Q: The target is a GNAT-family N-acetylglutamate synthase from Dysgonomonas: MPIRNAWAADCSIIKDLLDQLGYEYPVEIIKERLEKLLESESDEVFVYTENGKVEAFITLHYSLQLAFDGDFCEIGYFVVDSSTRGKGIGKQMEEFAYQTAKNKGCSSINVFSRETRTDAHRFYERQGYKEARKFFAKGINH

The starting design is a 64-residue minibinder: SNEDFYLSLLSEDASEEDIAFARKIGRAQEGVSFKEEKKYKQIFLLYPQGKKEEAIKQLAEKLQ

The two are predicted to dock like this:
Amino acid sequence: MPIRNAWAADCSIIKDLLDQLGYEYPVEIIKERLEKLLESESDEVFVYTENGKVEAFITLHYSLQLAFDGDFCEIGYFVVDSSTRGKGIGKQMEEFAYQTAKNKGCSSINVFSRETRTDAHRFYERQGYKEARKFFAKGINH
Amino acid sequence: SNEDFYLSLLSEDASEEDIAFARKIGRAQEGVSFKEEKKYKQIFLLYPQGKKEEAIKQLAEKLQ
Repeated sequence: MPIRNAWAADCSIIKDLLDQLGYEYPVEIIKERLEKLLESESDEVFVYTENGKVEAFITLHYSLQLAFDGDFCEIGYFVVDSSTRGKGIGKQMEEFAYQTAKNKGCSSINVFSRETRTDAHRFYERQGYKEARKFFAKGINH
Repeated sequence: SNEDFYLSLLSEDASEEDIAFARKIGRAQEGVSFKEEKKYKQIFLLYPQGKKEEAIKQLAEKLQ
């Protein structure tokens, strides 16, 4: 299984993958944020590598829950390089993330997906996810 | 358990040596913090990437 923990040095390829989702941040900013995730006691970041090339990444955030028996494992970002899609990389990474969450004693694994990402919705449905909750957001002005 | 987690990551044709490593690293991290658990996981994930000797060395160094 070609999955490993991310390193701070993966920041350039992670930035390139985020660009494919429409996120455009300088690599120095991505590196700083990645370093914080790697040091966090509530977060994990994994990459899929083949022949030394990173082809996907996933971020997991563990949130304590007051009214559930175990943390929620939340998929924050999950990107498979567009040139390598259709090789089962997404399935392998999601199955690894599920086993990681199960081992940590999480009660669920969750993801937010925008309504316009129908390919992602079909993928999660195939992996056994169900639409569960509405998401409401209110911006904070600073 | 951590043993079961690492065993689940091995291939179907895993050797007795591979199984023994998964059990050893799983037992070594019992009772540790999540921060330490992540370090053990990082070491183990070298194993299925074909870096078995490196994984064994790093585990031995960590247990010193």

Where do the two meet?

A: The site combines the target's N-terminal stretch, from Met1 to Trp7, a loop and strand around Glu41, Glu44 and Phe46, and a helix face from Phe96 to Lys104. The binder covers it with helices 1 and 3. Every structure and binding effect here is computed by a prediction model, not measured.

Q: With the start as the working design, what do Leu9→Phe, Lys41→Asn and Gln42→Ile do in the binder?

A: Leu9, in helix 1, rests on target Met1 and Phe96. In helix 3, Lys41 forms a salt bridge with target Glu44 and touches Phe46, while Gln42 meets target Asn5 and Trp7. The mutant is predicted to bind far more weakly, with no reliable placement. Losing the charge pair may contribute, but the three effects cannot be separated.

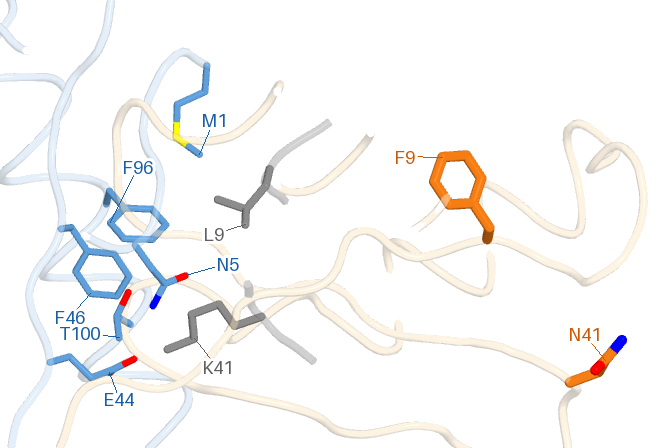
Leu9→Phe and Lys41→Asn near target Met1, Glu44, Phe46 and Phe96, with old side chains gray, new ones orange and target residues blue. These views use one predicted model apiece and draw its polar contacts as dashes; only those that persist from model to model count as bonds in the text.

Q: What about Phe5→Tyr?

A: Phe5, in helix 1, lies against target Gln99, Thr100 and Asn103. Adding a hydroxyl is expected to hurt badly in this design. The model finds no convincing complex, so contacts cannot explain why.

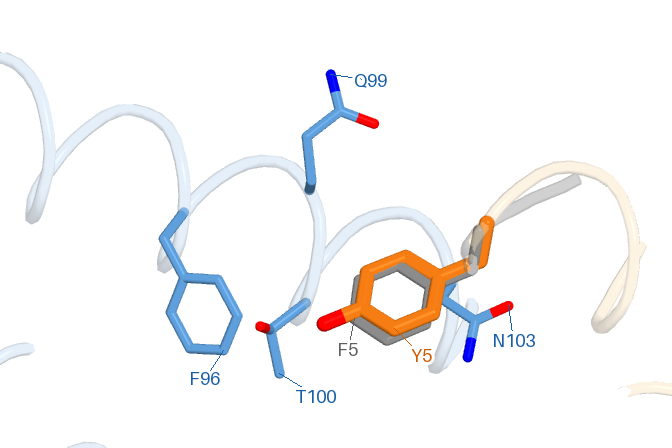
Phe5→Tyr beside target Gln99, Thr100 and Asn103.

Q: And Gln49→Asn?

A: Gln49, in helix 3, hydrogen-bonds to the backbone of target Ile3 and leans on Arg4. Shortening it is predicted to impair binding severely. The binder's position becomes uncertain; perhaps, with these neighbors, the shorter amide cannot reach the target backbone.

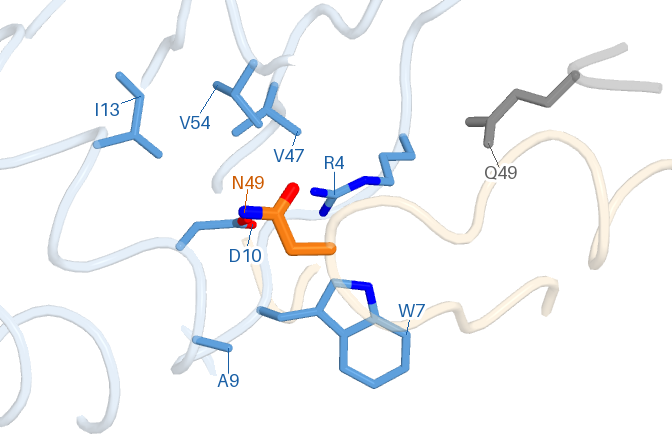
Gln49→Asn with target Arg4, Trp7 and Val47.

Q: How does Lys41→Arg fare?

A: Lys41 pairs with target Glu44 and lies on Phe46. By the model, the mutant is less likely to bind, and its contacts are unresolved. Arginine keeps the positive charge, which suggests that lysine's size or shape matters too.

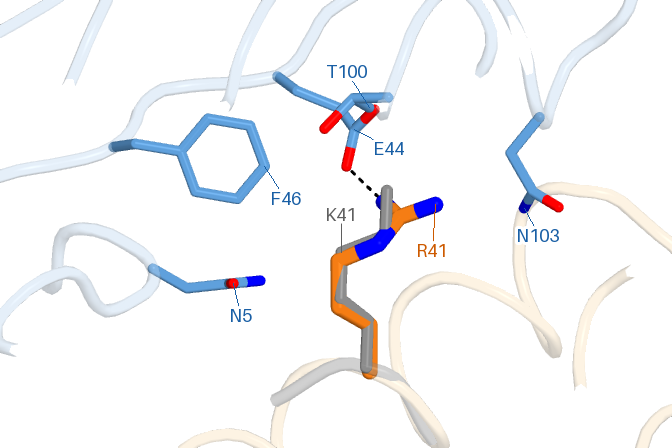
Lys41→Arg near target Glu44 and Phe46.

Q: What happens with Lys38→Met, Leu45→Met and Gln49→Phe together?

A: All sit in helix 3. Lys38 hydrogen-bonds to the backbone of target Ser40 and Asp43 and touches Glu44. Leu45 nestles against target Arg4, Phe46 and Phe96, and Gln49 bonds to target Ile3. The combination is expected to reduce affinity sharply, leaving no trustworthy arrangement. Removing the hydrogen-bond donors at 38 and 49 is one possible cause.

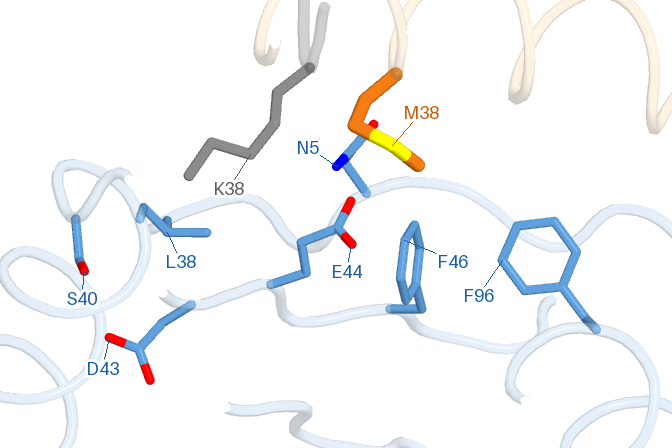
Lys38→Met near target Ser40, Asp43 and Glu44.

Q: What does Leu45→Asn do?

A: Leu45 covers target Phe46 and Phe96, beside Arg4. Much weaker binding is predicted, with no settled pose. A small polar amide is probably a poor partner for those aromatic rings, since burying it costs its hydrogen bonds to water.

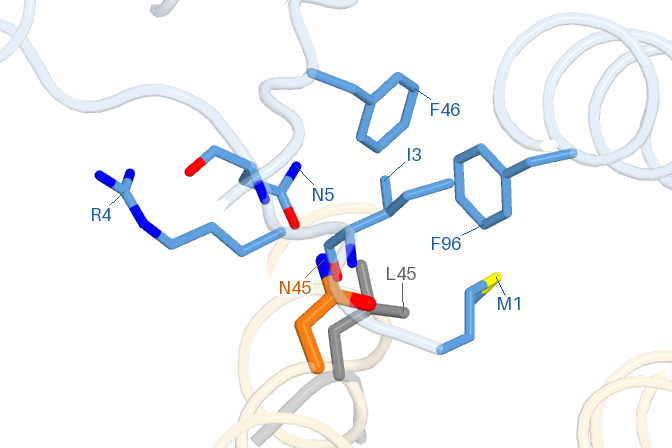
Leu45→Asn among target Arg4, Phe46 and Phe96.

Q: How about Phe34→His, Pro48→Met and Gln49→Met?

A: Along helix 3, Phe34 contacts target Glu41, Glu44, Tyr62 and Lys104, Pro48 grazes target Met1, and Gln49 meets target Ile3 and Arg4. Together the mutations are expected to hurt. No dependable contacts emerge, and the loss cannot be assigned to any one change.

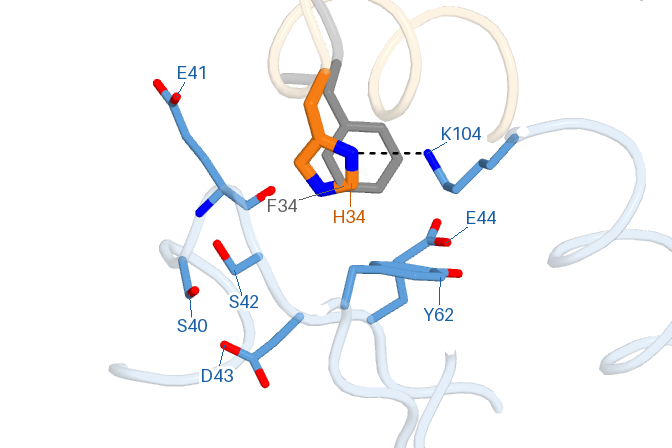
Phe34→His near target Glu41, Glu44, Tyr62 and Lys104.

Q: What comes of Asn2→His?

A: Asn2, early in helix 1, hydrogen-bonds to target Asn103. Predicted binding is about the same, so the working design keeps asparagine. His2 makes the same bond, suggesting that either polar group can serve. Elsewhere, binder Gln49 loses its bond to target Ile3.

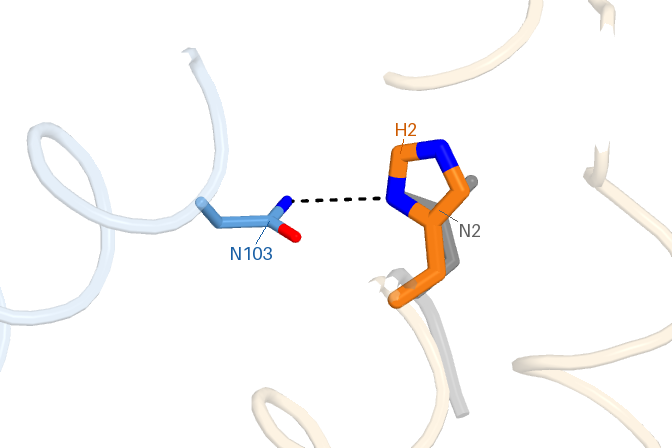
Asn2→His beside target Asn103.

Q: And the combination of Phe34→His, Glu37→Arg and Lys41→Gln?

A: Phe34 sits by target Tyr62 and its charged neighbors, Glu37 in helix 3 hydrogen-bonds to target Asn103, and Lys41 pairs with target Glu44. The model rates this mutant far less likely to bind and cannot place it securely. Glutamine cannot keep the salt bridge, and arginine might repel target Lys104, though neither effect is isolated.

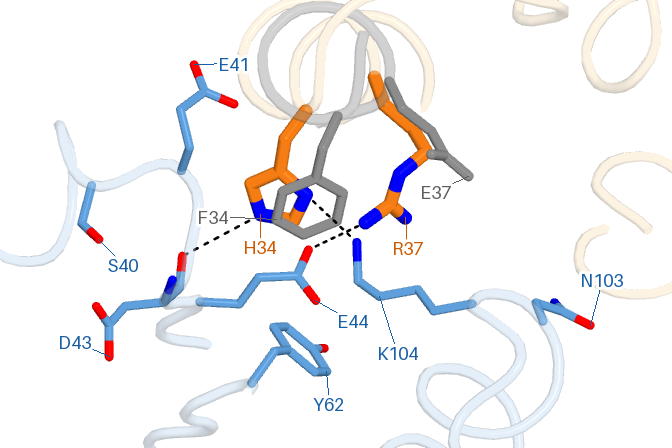
Phe34→His and Glu37→Arg near target Glu44, Tyr62, Asn103 and Lys104.

Q: What about Phe34→Tyr alone?

A: The original ring lies among target Glu41, Glu44, Tyr62 and Lys104. Tyrosine is predicted to impair binding greatly. There is no reliable structure to inspect, but the spot may lack room for a longer side chain or be unsuited to a polar one.

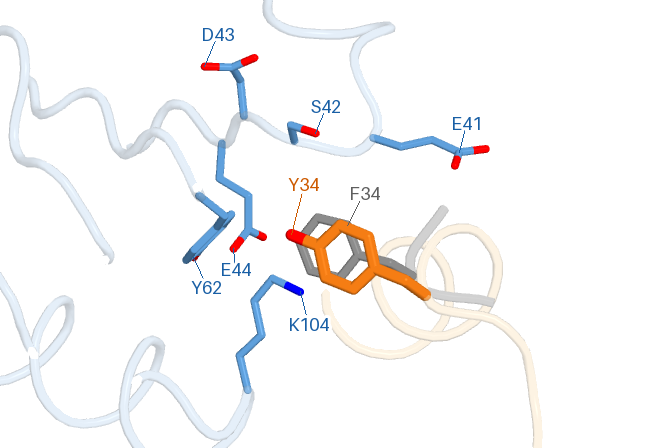
Phe34→Tyr among target Glu41, Glu44, Tyr62 and Lys104.

Q: How does Glu37→Leu turn out?

A: Glu37 hydrogen-bonds to target Asn103. A large drop in affinity is expected, with the binding geometry left uncertain. Leucine cannot make that bond, and a greasy side chain probably suits this polar patch poorly.

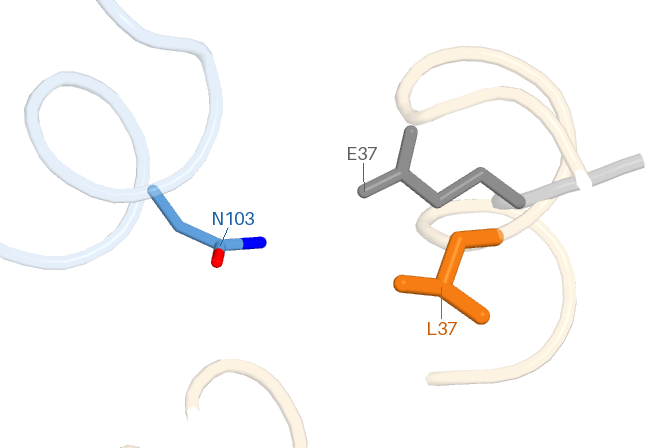
Glu37→Leu beside target Asn103.

Q: And Lys35→Ala?

A: Lys35, in helix 3, only brushes target Glu41. The mutant is predicted to bind more weakly and has no well-defined pose. So light a contact hardly explains this, although lysine may offer longer-range attraction to the acidic loop.

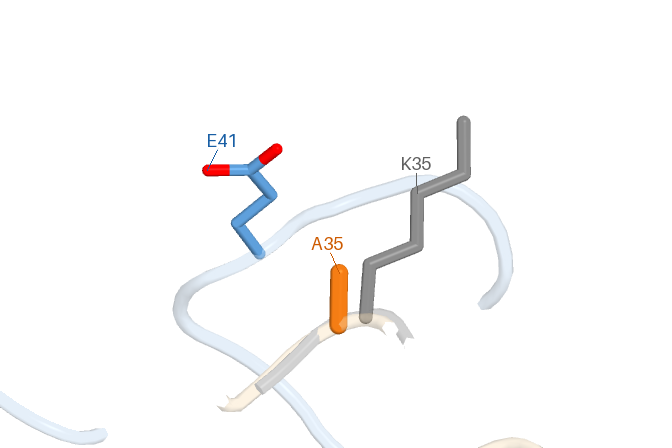
Lys35→Ala beside target Glu41.

Q: What does Pro48→Ala do?

A: Pro48 makes only glancing contact with target Met1. Alanine is predicted to improve binding, and this mutant becomes the working design. Ala48 rests against Met1, and their backbones share a hydrogen bond. Binder Gln49 also trades its bond to target Ile3 for one to target Thr49. Replacing proline frees a backbone NH and removes a rigid ring, which may let this part of helix 3 settle against the target.

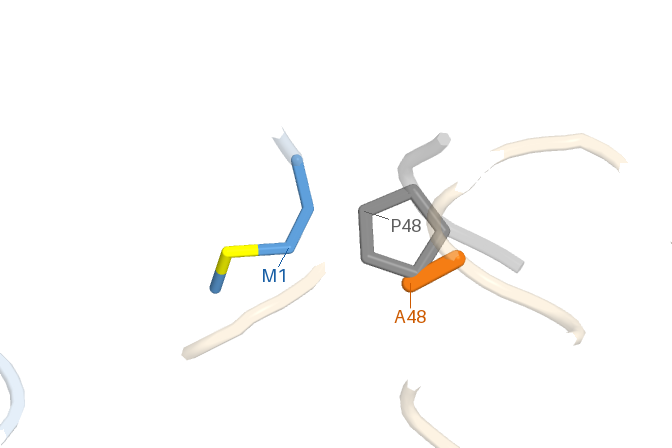
Pro48→Ala beside target Met1.

Q: What happens with Leu9→Val, Lys35→Tyr and Gln49→Met?

A: Leu9 touches target Met1 and Phe96, Lys35 now rests on target Glu41, and Gln49 meets target Arg4 and Thr49. Expected affinity hardly changes, so none is carried forward. Val9 keeps only Met1 and Met49 only Arg4, while Tyr35 hydrogen-bonds to target Glu39. Binder Phe5 also reaches target Phe96, and binder Lys38 adds bonds to the backbone of target Leu37 and Leu38. Gains and losses may cancel.

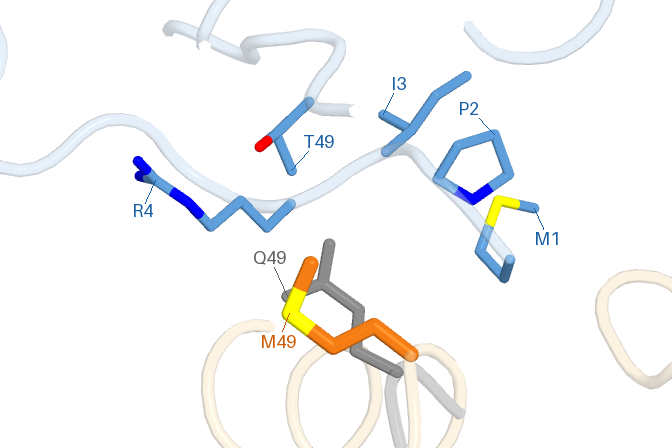
Gln49→Met near target Ile3, Arg4 and Thr49.

Q: How about Phe5→Tyr, Leu45→Phe and Gln49→His?

A: Phe5 lies along target Gln99, Thr100 and Asn103; Leu45 touches target Met1, Arg4, Phe46 and Phe96; and Gln49 contacts target Arg4 and Thr49. The mutant is predicted to bind more tightly, and all three join the working design.

Tyr5 keeps the old ring's contacts and adds a hydrogen bond to target Thr100. Phe45 sits against target Ile3, Arg4 and Phe96. His49 bonds to the backbone of target Met1 and Ile3 and touches Pro2 and Arg4, while binder Ala48 loses its hold on Met1. The new bonds and the broader ring at 45 may outweigh that loss, but no single mutation can take the credit. Phe5→Tyr alone is expected to hurt the starting design badly, so its effect apparently depends on the rest of the binder.

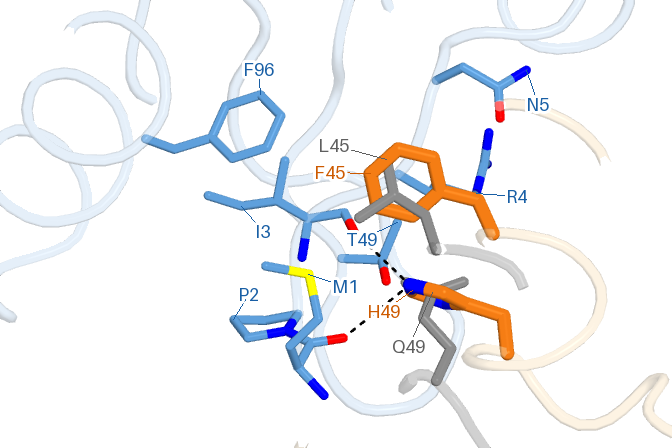
Leu45→Phe and Gln49→His near target Met1, Ile3, Arg4 and Phe96.

Q: What comes of Phe34→Leu?

A: Phe34 still contacts target Glu41, Glu44, Tyr62 and Lys104. Leucine is expected to enhance affinity and enters the working design. It gives up Lys104, keeps the others, adds target Ser42, and hydrogen-bonds through its backbone to Glu41. Binder Lys35 gains its own backbone bond to Glu41 and a salt bridge with target Glu39. A smaller side chain that remains nonpolar may let the helix fit closer to this loop.

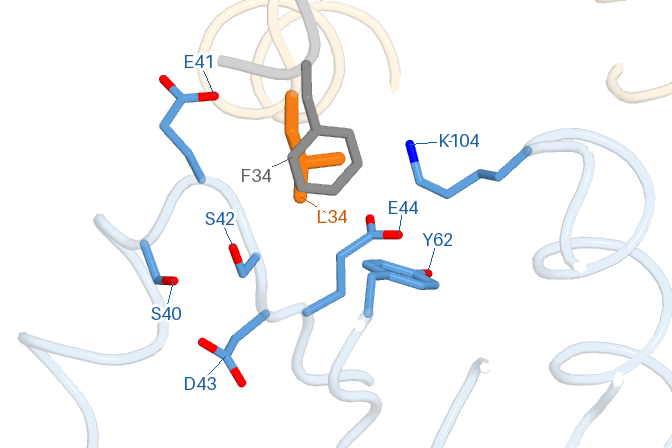
Phe34→Leu among target Glu41, Ser42, Glu44 and Tyr62.

Q: And His49→Asn?

A: His49 bonds to the backbone of target Met1 and Ile3 and touches Pro2 and Arg4. By the model, the mutant is about as likely to bind, so histidine stays. Asn49 retains only the Met1 bond, and binder Ala48 regains contact with that residue. Asparagine's heavy predicted cost in the starting design is absent here, perhaps because the interface now has more support elsewhere.

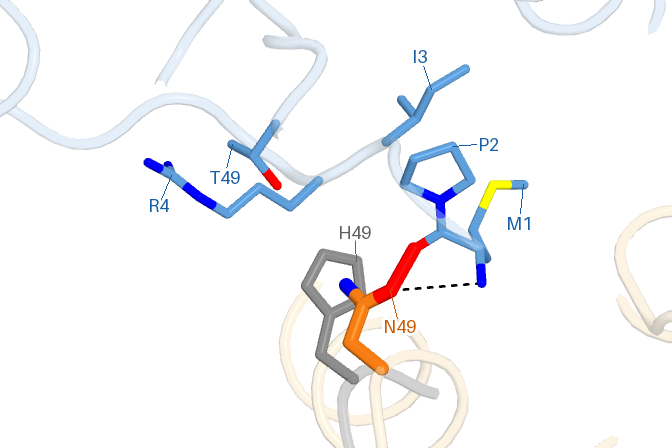
His49→Asn near target Met1, Pro2, Ile3 and Arg4.

Q: How does Gln42→Glu fare?

A: Gln42 now hydrogen-bonds through its backbone to target Asn5. The mutation is expected to help and is kept in the working design. Glu42 hydrogen-bonds to target Asn5 and Trp7 and lies against the tryptophan. Glutamate is nearly the same size, but both its terminal oxygens accept hydrogen bonds, which probably suits these two donors.

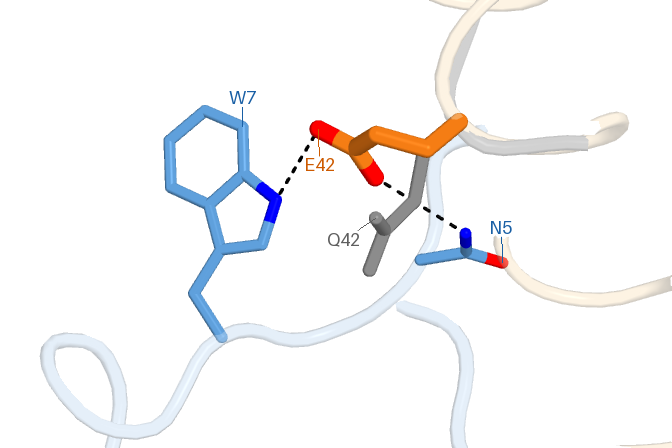
Gln42→Glu beside target Asn5 and Trp7.

Q: Which design is best overall?

A: It carries Phe5→Tyr, Phe34→Leu, Gln42→Glu, Leu45→Phe, Pro48→Ala and Gln49→His. Its interface is modelled with confidence, and it is predicted to bind far more tightly than the start.

Its sequence is: SNEDYYLSLLSEDASEEDIAFARKIGRAQEGVSLKEEKKYKEIFFLYAHGKKEEAIKQLAEKLQ

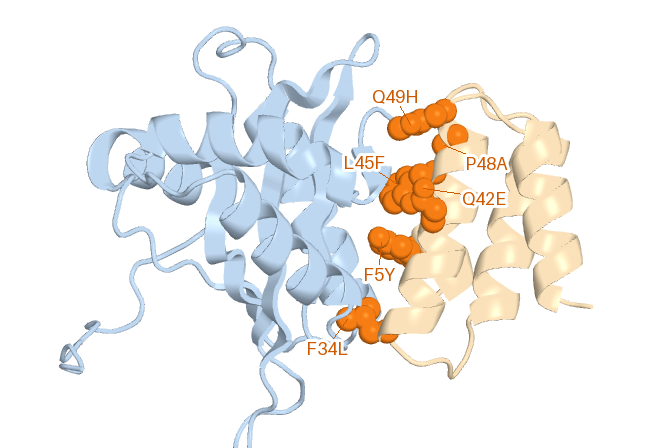
The whole final complex, with the target pale blue, the binder pale orange and side chains that differ from the start as orange spheres.

Q: What does this target want from a binder?

A: The predictions favor a nonpolar center flanked by well-fitted polar groups, mostly on helix 3. Position 45 suits a large hydrophobic side chain against target Phe46 and Phe96. Lysine at 41 pairs with target Glu44, lysine at 38 bonds to the target backbone around Ser40, and lysine at 35 meets target Glu39. Glutamate is favored at 42, facing target Asn5 and Trp7, and at 37, where it ends up paired with target Lys104 despite the like charge of nearby Glu44.

Leucine is preferred at 34 and alanine at 48. Histidine at 49 reaches the target's N-terminal backbone, though what that position tolerates depends on context. On helix 1, the model favors a hydrogen-bonding residue at 2, an aromatic ring at 5 against the target helix, and a nonpolar residue at 9.

The predictions argue against asparagine at 45, leucine at 37, tyrosine at 34, alanine at 35, proline at 48, and replacing Lys41, even with arginine.